Refining a nanobody against an ImmA/IrrE family metallo-endopeptidase

The surface that this nanobody covers lies toward the C-terminal end of its target, an ImmA/IrrE family metallo-endopeptidase from Micrococcaceae. A short loop with accessible backbone groups runs into helices that present a mixture of nonpolar and polar side chains. All structures and effects on binding described here are computed predictions, not measurements.

Target sequence: MTGPPSGLQRNTPKTYRRTRPDMYNPFTHAEALGLRVVLKDPGHGDDGWYDHQNRTIWLRPGMTYRAQRSTLAHEIVHHQYGDEPTHDPVWHAKREARCNRIAAHRLLKDVDPNDTAGITDMAEWCRIYDVLPWVITTHLERQASVA

Starting nanobody: QVQLVESGGGPVEAGGSLRLSCAASGRTSGISQMAWFRQAPGKEREFLSVLLWKYNLTSIADSVKGRFTMSRDPAKITVYLQMNGLKPEDTAVYYCAADSKRSPNLGEDPDDYDDWGQGTQVTVSS

Predicted complex (target, then binder):
Amino acid sequence: MTGPPSGLQRNTPKTYRRTRPDMYNPFTHAEALGLRVVLKDPGHGDDGWYDHQNRTIWLRPGMTYRAQRSTLAHEIVHHQYGDEPTHDPVWHAKREARCNRIAAHRLLKDVDPNDTAGITDMAEWCRIYDVLPWVITTHLERQASVA
Amino acid sequence: QVQLVESGGGPVEAGGSLRLSCAASGRTSGISQMAWFRQAPGKEREFLSVLLWKYNLTSIADSVKGRFTMSRDPAKITVYLQMNGLKPEDTAVYYCAADSKRSPNLGEDPDDYDDWGQGTQVTVSS
């Protein structure tokens, strides 16, 4: 599903679910930053892309809300750091890791760890926190590496 | 290095169940995740499940979700694969793998793993 640029009122996903009041909402954050968010295929199997030139974030059509939420949080970080396309694969990988760390922190910093206490199934954690698995693994790895 | 020993394979009738075990020994304190893969004749190794050791958190491949579950015994440094509702299509060599690289990504690719067991054969008859 793709939204029109401006003034056309077709860009809002029909089943867009509101984020719980106690969780980071990247859609509200993107709006506050003046970013356009559109449903358009970035290509190459990617879930999202930040178009620096047009201050626009692309989200692949057909993703679940938790995939949109996780992906949008990642792409917002690209915007905030002013990331432009690069052909340097090492630099690209470093920027992706930074964006993942910041996005995962934002998505999970206010969750109650008791909500997943005793749960050993990753799919349940993803359902409860409404994020993709990479968000959870990134968050857990950052906690382990504080030293 | 980590040494991995699988057991519990064998012949089983369709609809049956098996529990595979994989015991780790050696330099086990560095293990971050352990996984099960399988390889049917003429096919690539297929990811089945992964367990993040520190958090006892598991992820199961969609192809076997609902039939297979993964668990651990931390005292024995052992992981298990409980396989229910077995089908002839589940016939394969089942491999255990361990990763000590502390990556933030779940290890679903065989290349994510440095240490492998020898494999145990599971043969499901119709």
């Amino acid at each position: 599903m793709t939204g029109p640029p401006s003034g056309l009122q077709r860009n809002t996903p029909k089943t867009y679910r509101r984020t719980r009041p106690d969780m980071y909402n990247p859609f509200t954050h993107a709006e506050a930053l003046g970013l356009r968010v559109v449903l358009k295929d970035p290509g190459h199997g990617d879930d999202g892309w930040y178009d620096h030139q047009n201050r626009t974030i692309w989200l692949r059509p057909g993703m679940t809300y938790r995939a949109q939420r996780s992906t949008l949080a990642h792409e917002i970080v690209h915007h905030q750091y002013g990331d432009e396309p690069t052909h340097d694969p090492v630099w690209h990988a470093k920027r992706e890791a930074r964006c993942n760390r910041i996005a995962a922190h934002r998505l999970l910093k206010d969750v109650d760890p008791n909500d997943t206490a005793g749960i050993t199934d990753m799919a349940e954690w993803c359902r409860i926190y409404d994020v993709l698995p990479w968000v959870i693994t990134t968050h857990l790895e950052r906690q382990a590496s504080v030293a | 290095q980590v040494q991995l020993v699988e057991s519990g394979g064998g012949p089983v009738e369709a609809g049956g169940s098996l529990r595979l075990s994989c015991a780790a020994s050696g330099r086990t304190s560095g293990i971050s995740q352990m996984a099960w893969f399988r390889q049917a004749p003429g096919k690539e190794r297929e990811f089945l499940s992964v367990l993040l050791w520190k958090y006892n958190l598991t992820s199961i491949a969609d192809s076997v979700k609902g039939r297979f579950t993964m668990s651990r015994d931390p005292a024995k440094i052992t992981v298990y694969l409980q396989m229910n509702g077995l089908k002839p299509e589940d016939t394969a060599v089942y491999y255990c793998a361990a990763d000590s690289k502390r990556s933030p990504n779940l290890g679903e690719d065989p290349d994510d793993y440095d240490d492998w067991g020898q494999g145990t054969q599971v043969t499901v008859s119709s």

Residues are numbered sequentially along each chain, not by an antibody scheme. At the start, the nanobody's CDR2 lies along target residues T120 to M122 and reaches W125 and L140, while its CDR3 meets target M122 and T137. Every replacement is made in the nanobody, and each mutant is built from and compared with the best design so far, called the reference.

The first mutant combines K54R, Y55F and L57I in CDR2. K54 grazes target A144, Y55 rests on target L140 and hydrogen-bonds to its backbone, and L57 lies against target T120, D121, M122 and W125. Carrying these replacements, the modelled complex appears more stable, and the mutant becomes the reference. R54 forms a salt bridge with target E141, F55 loses the hydrogen bond but covers target L140, E141 and A144, and I57 keeps to target M122 and W125. Elsewhere, nanobody L106 gains contact with target P133, while nanobody S59 eases away from target M122. Charge pairing and nonpolar fit probably help, although their shares cannot be separated.

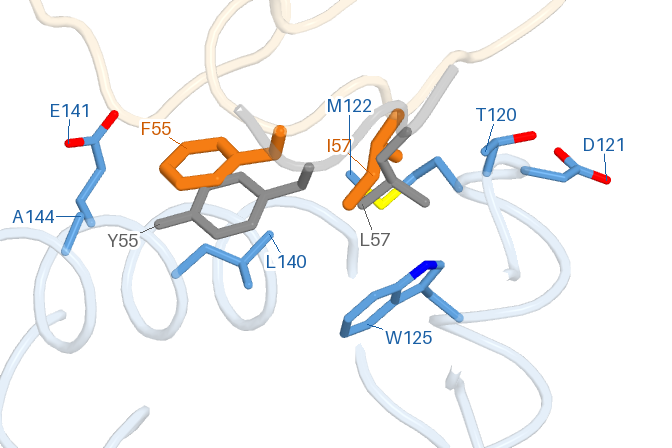
L57I and Y55F near target M122, W125, L140 and E141, with old side chains gray, new ones orange and target residues blue. Here and below, any dashes link polar atoms that lie close in one sampled model; a bond that most other predictions lack is treated as absent in the text.

K101R alters a CDR3 lysine that has no lasting contact with the target. Its predicted effect is to leave binding about as it is, so the reference stays. The arginine finds no partner either, which fits a neutral exchange of one positive side chain for another.

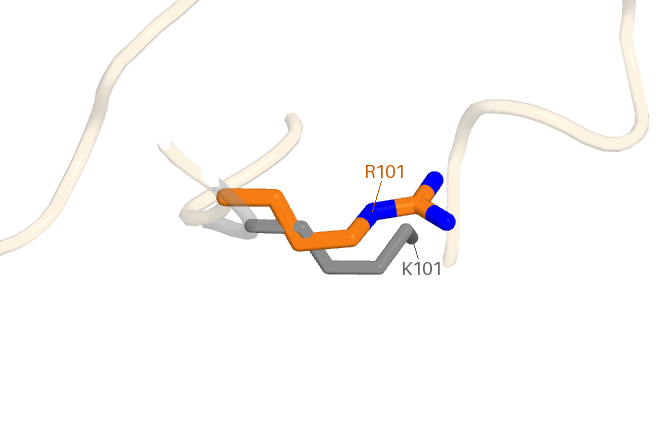
K101R, with no target residue close enough to be drawn.

R54M, I57N and S59W change the arginine paired with target E141, the isoleucine on target M122 and W125, and a serine that skims M122. Against the reference, this mutant is predicted to lose heavily on binding. It cannot be placed reliably on the target, so its contacts are unknown. Lost charge, a polar amide on a nonpolar patch and added bulk could each contribute.

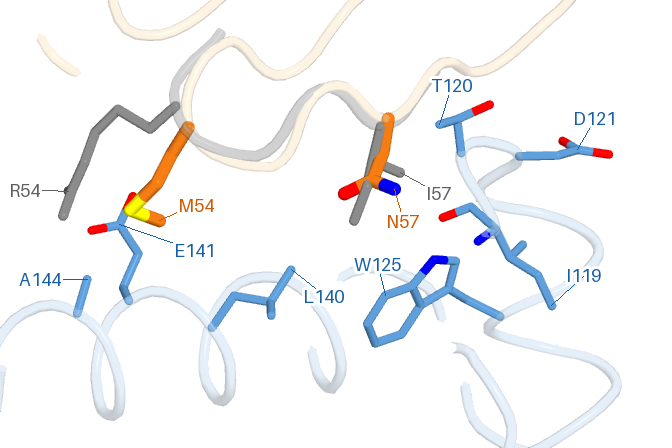
I57N and R54M laid onto the reference pose, near target W125, L140 and E141.

L106S replaces the CDR3 leucine that sits against target M122 and P133. The calculation suggests much poorer binding, with no dependable bound arrangement. Because this replacement stands alone, the loss belongs to position 106. A small, polar serine presumably cannot cover the methionine and proline as leucine does.

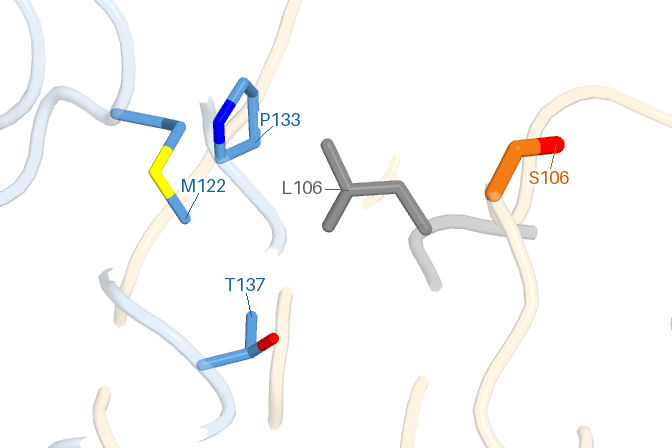
L106S laid onto the reference pose, beside target M122, P133 and T137.

N56S and I57V shorten two neighbors: N56 brushes target T120, and I57 rests on target M122 and W125. With both, the predicted complex appears far less stable than the reference, and its geometry is uncertain. Valine is only one carbon smaller than isoleucine, so the fit may be exacting, but the loss of the asparagine could also be responsible.

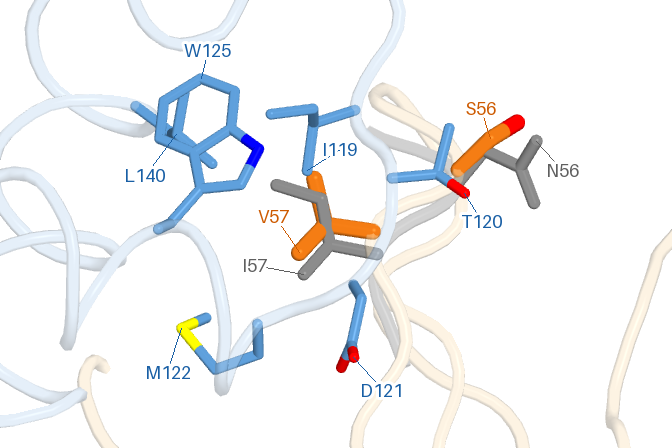
I57V and N56S near target T120, M122 and W125.

The next mutant pairs T58S with G107M. T58 makes backbone-to-backbone hydrogen bonds with target T120 and M122 and a further bond to the T120 backbone, while G107 in CDR3 has no steady contact. What the pair does to predicted binding is strengthen it, and both replacements pass into the reference. S58 keeps the backbone pairing without the further bond, and M107 makes no steady contact. The contacts do not explain the gain.

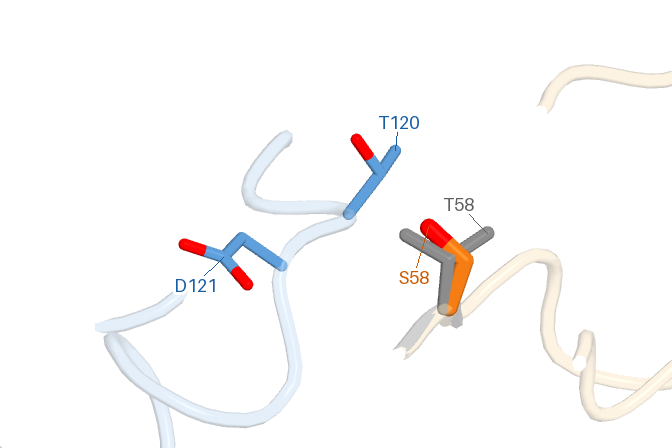
T58S beside target T120 and D121.

I57F puts an aromatic ring in place of the isoleucine on target M122 and W125. Against the reference, it is expected to lose by a wide margin, and no trustworthy placement emerges. Nonpolar character alone is evidently not enough. The ring may be too large or too flat to fit while neighboring S58 holds the target backbone.

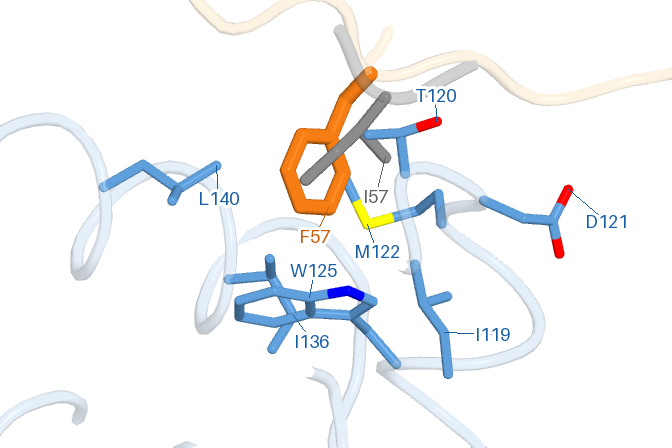
I57F among target M122, W125, I136 and L140.

Another mutant joins I57F to P104H, changing both that isoleucine and the CDR3 proline whose backbone hydrogen-bonds to target T137. Modelling suggests far poorer binding and leaves the contacts unresolved. Since I57F alone causes a large loss, this shows only that the histidine does not rescue it.

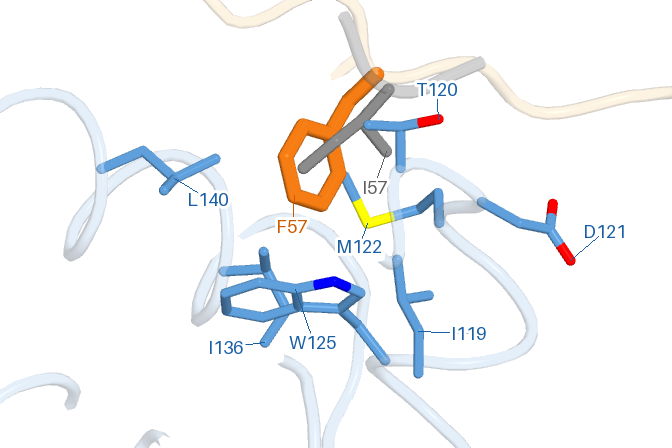
I57F in the double mutant, near target M122, W125 and L140.

I57Y sets a tyrosine where isoleucine meets target M122 and W125. Carrying it, the computed complex appears much less stable than the reference and has no well-defined arrangement. A hydroxyl on the ring offers no remedy, which supports the inference that aromatic shape suits this site poorly.

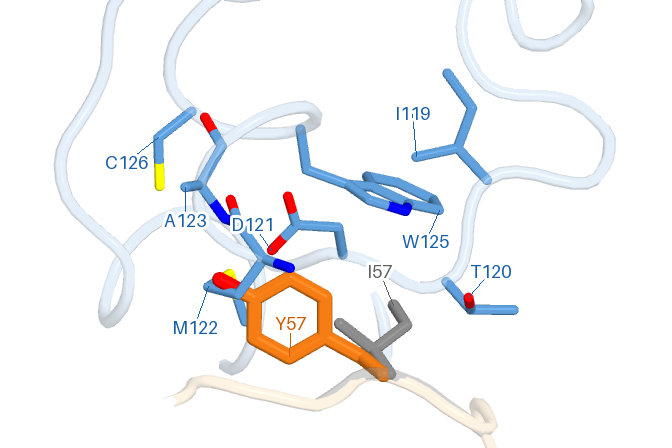
I57Y laid onto the reference pose, near target D121, M122 and W125.

S58V, S59R and P104Y come together. S58 pairs with the backbone of target T120 and M122, S59 lightly touches target M122, and P104 bonds to target T137. Their predicted effect is to weaken binding greatly, with no reliable picture of the complex. Arginine or tyrosine might crowd the interface, and removing proline might loosen CDR3, but no single cause can be assigned.

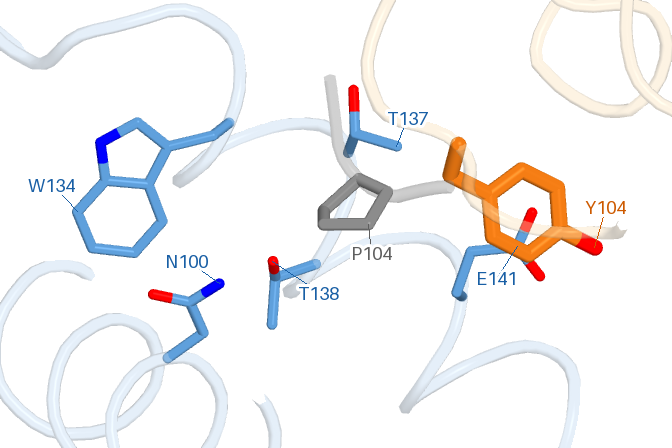
P104Y laid onto the reference pose, near target W134, T137 and E141.

R54K, F55Y and I57M restore two starting residues and introduce a methionine. In the reference, R54 pairs with target E141, F55 covers target L140, E141 and A144, and I57 meets target M122 and W125. In the prediction, this mutant loses badly to the reference. K54 merely grazes target A144, Y55 returns to contacting and hydrogen-bonding target L140, and M57 touches target T120, M122 and W125. Nanobody L106 also loses target P133. The missing salt bridge and reduced packing at 55 and 106 are plausible causes, as is the flexibility of methionine.

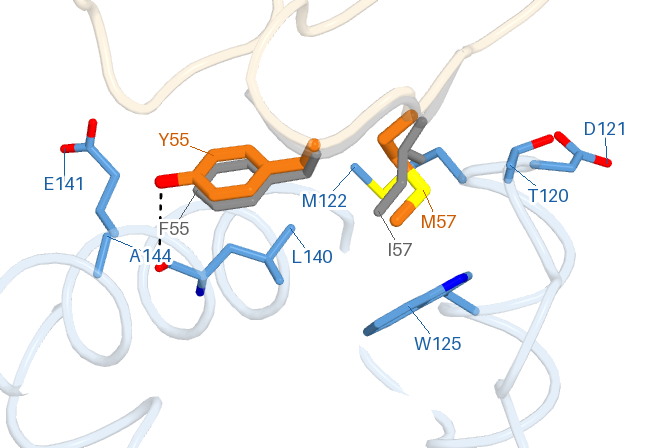
I57M and F55Y near target M122, W125, L140 and E141.

L52F and L106R replace two leucines, one in CDR2 at the fringe of target M122 and T137, the other against target M122 and P133. The calculation points to much poorer binding and gives no credible placement. A charge on the nonpolar patch beneath position 106 is a likely cost, in keeping with L106S, though the larger residue at 52 may add to it.

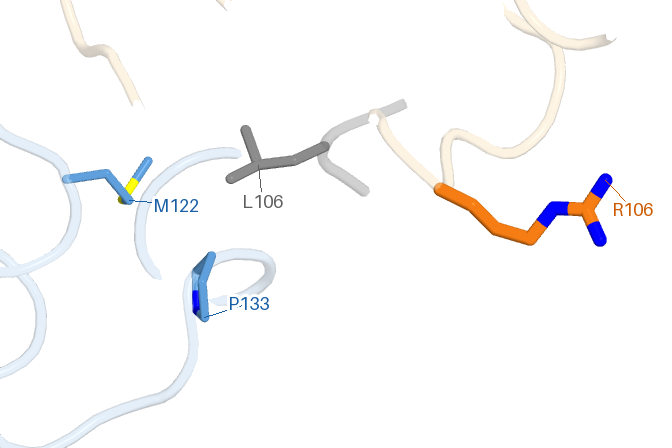
L106R laid onto the reference pose, beside target M122 and P133.

I57Y, S59I and R102S alter the isoleucine on target M122 and W125, the serine skimming M122, and a CDR3 arginine that just reaches target E141. With all three, the modelled complex appears far less stable, and its contacts cannot be read. The tyrosine suffices for such a loss, so little is learned about the other two.

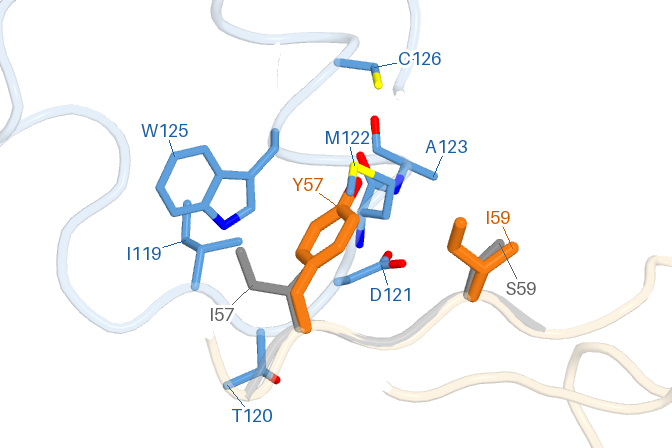
I57Y and S59I laid onto the reference pose, near target M122, A123 and W125.

S58F and R102Y bring rings to the serine paired with target T120 and M122 and to the arginine at the edge of target E141. Their computed effect is to leave binding about the same, and the reference is retained. F58 keeps the backbone bonds and leans on target T120 and D121, Y102 lies against target E141, and nanobody L52 settles onto target T137. Position 58 probably accepts a ring because its main contribution comes from the backbone. Added contacts need not improve a design.

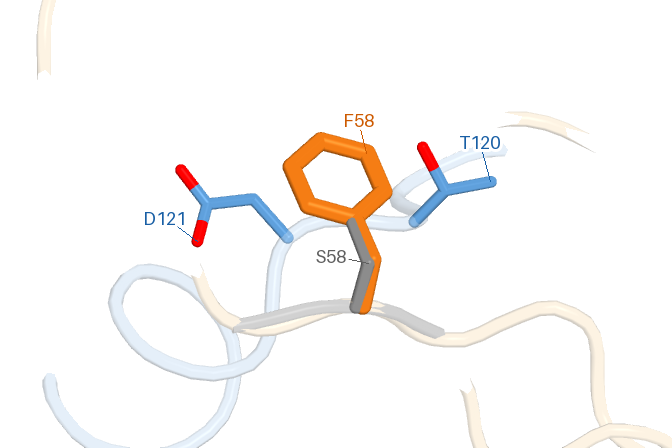
S58F beside target T120 and D121.

D99G removes an acidic CDR3 side chain that has no persistent contact with the target. Modelling suggests better binding, and this mutant becomes the reference. G99 has no steady contact either, so the gain seems indirect. Glycine may let the loop settle more easily, or losing a negative charge may help near an acidic surface, but the contacts establish neither.

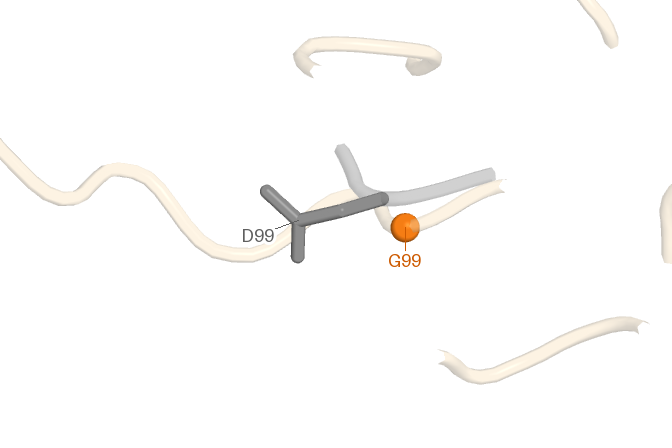
D99G, with no target residue near enough to be shown.

I57H and R102K change the isoleucine on target M122 and W125 and the arginine that brushes target E141. Carrying them, the predicted complex appears much less stable than the reference, with no settled geometry. The polar histidine ring is the likelier cause, given the other rings at 57, although it is not tested alone.

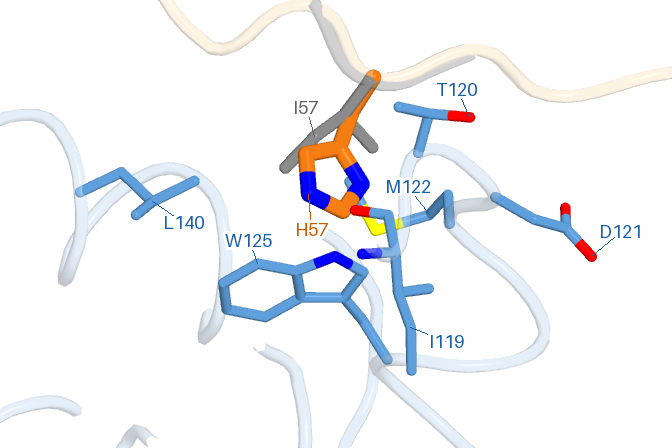
I57H laid onto the reference pose, near target M122, W125 and L140.

S103N and L106G alter a CDR3 serine in slight contact with target T137 and the leucine on target M122 and P133. Their expected effect is to weaken binding sharply, and the nanobody's position becomes uncertain. As with L106S, the loss of nonpolar cover probably matters, while the part played by S103N is unknown.

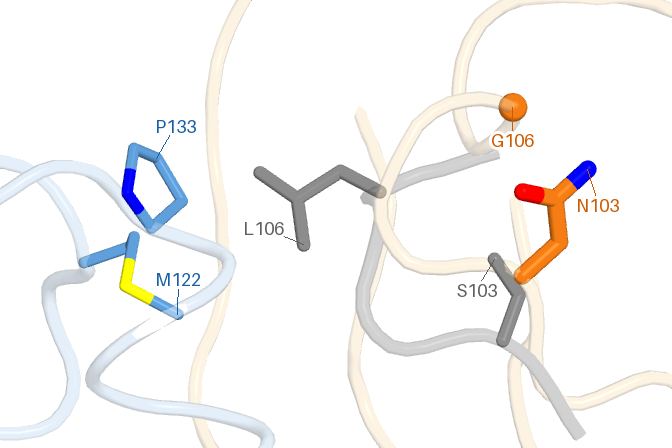
L106G and S103N laid onto the reference pose, near target M122 and P133.

The best design overall is the reference established by D99G. It carries K54R, Y55F, L57I, T58S, D99G and G107M, has a confidently modelled interface, and is predicted to bind far better than the starting nanobody.

Final nanobody: QVQLVESGGGPVEAGGSLRLSCAASGRTSGISQMAWFRQAPGKEREFLSVLLWRFNISSIADSVKGRFTMSRDPAKITVYLQMNGLKPEDTAVYYCAAGSKRSPNLMEDPDDYDDWGQGTQVTVSS

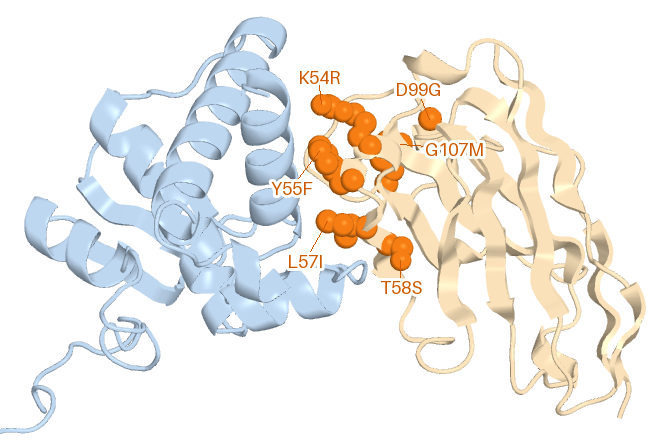
The whole final complex, with the target pale blue, the nanobody pale orange and side chains that differ from the start as orange spheres.

For this target, the predictions favor aliphatic side chains around its M122: isoleucine at nanobody position 57, which also meets target W125, and leucine at 106, which also meets target P133. They favor arginine at 54 to pair with target E141 and phenylalanine at 55 to cover target L140, E141 and A144, though these two are only tested together and alongside changes at 57. Backbone bonds complete the interface. Nanobody position 58 pairs with target T120 and M122 whether it holds threonine, serine or phenylalanine, and nanobody P104 bonds to target T137 and, in the final model, rests on target W134. Away from direct contact, glycine is preferred to aspartate at 99.

The predictions most clearly disfavor phenylalanine or tyrosine at 57 and serine at 106. Combined replacements also argue, less firmly, against smaller, polar or more flexible side chains at 57, against glycine or a positive charge at 106, and against added bulk at 59 or 104.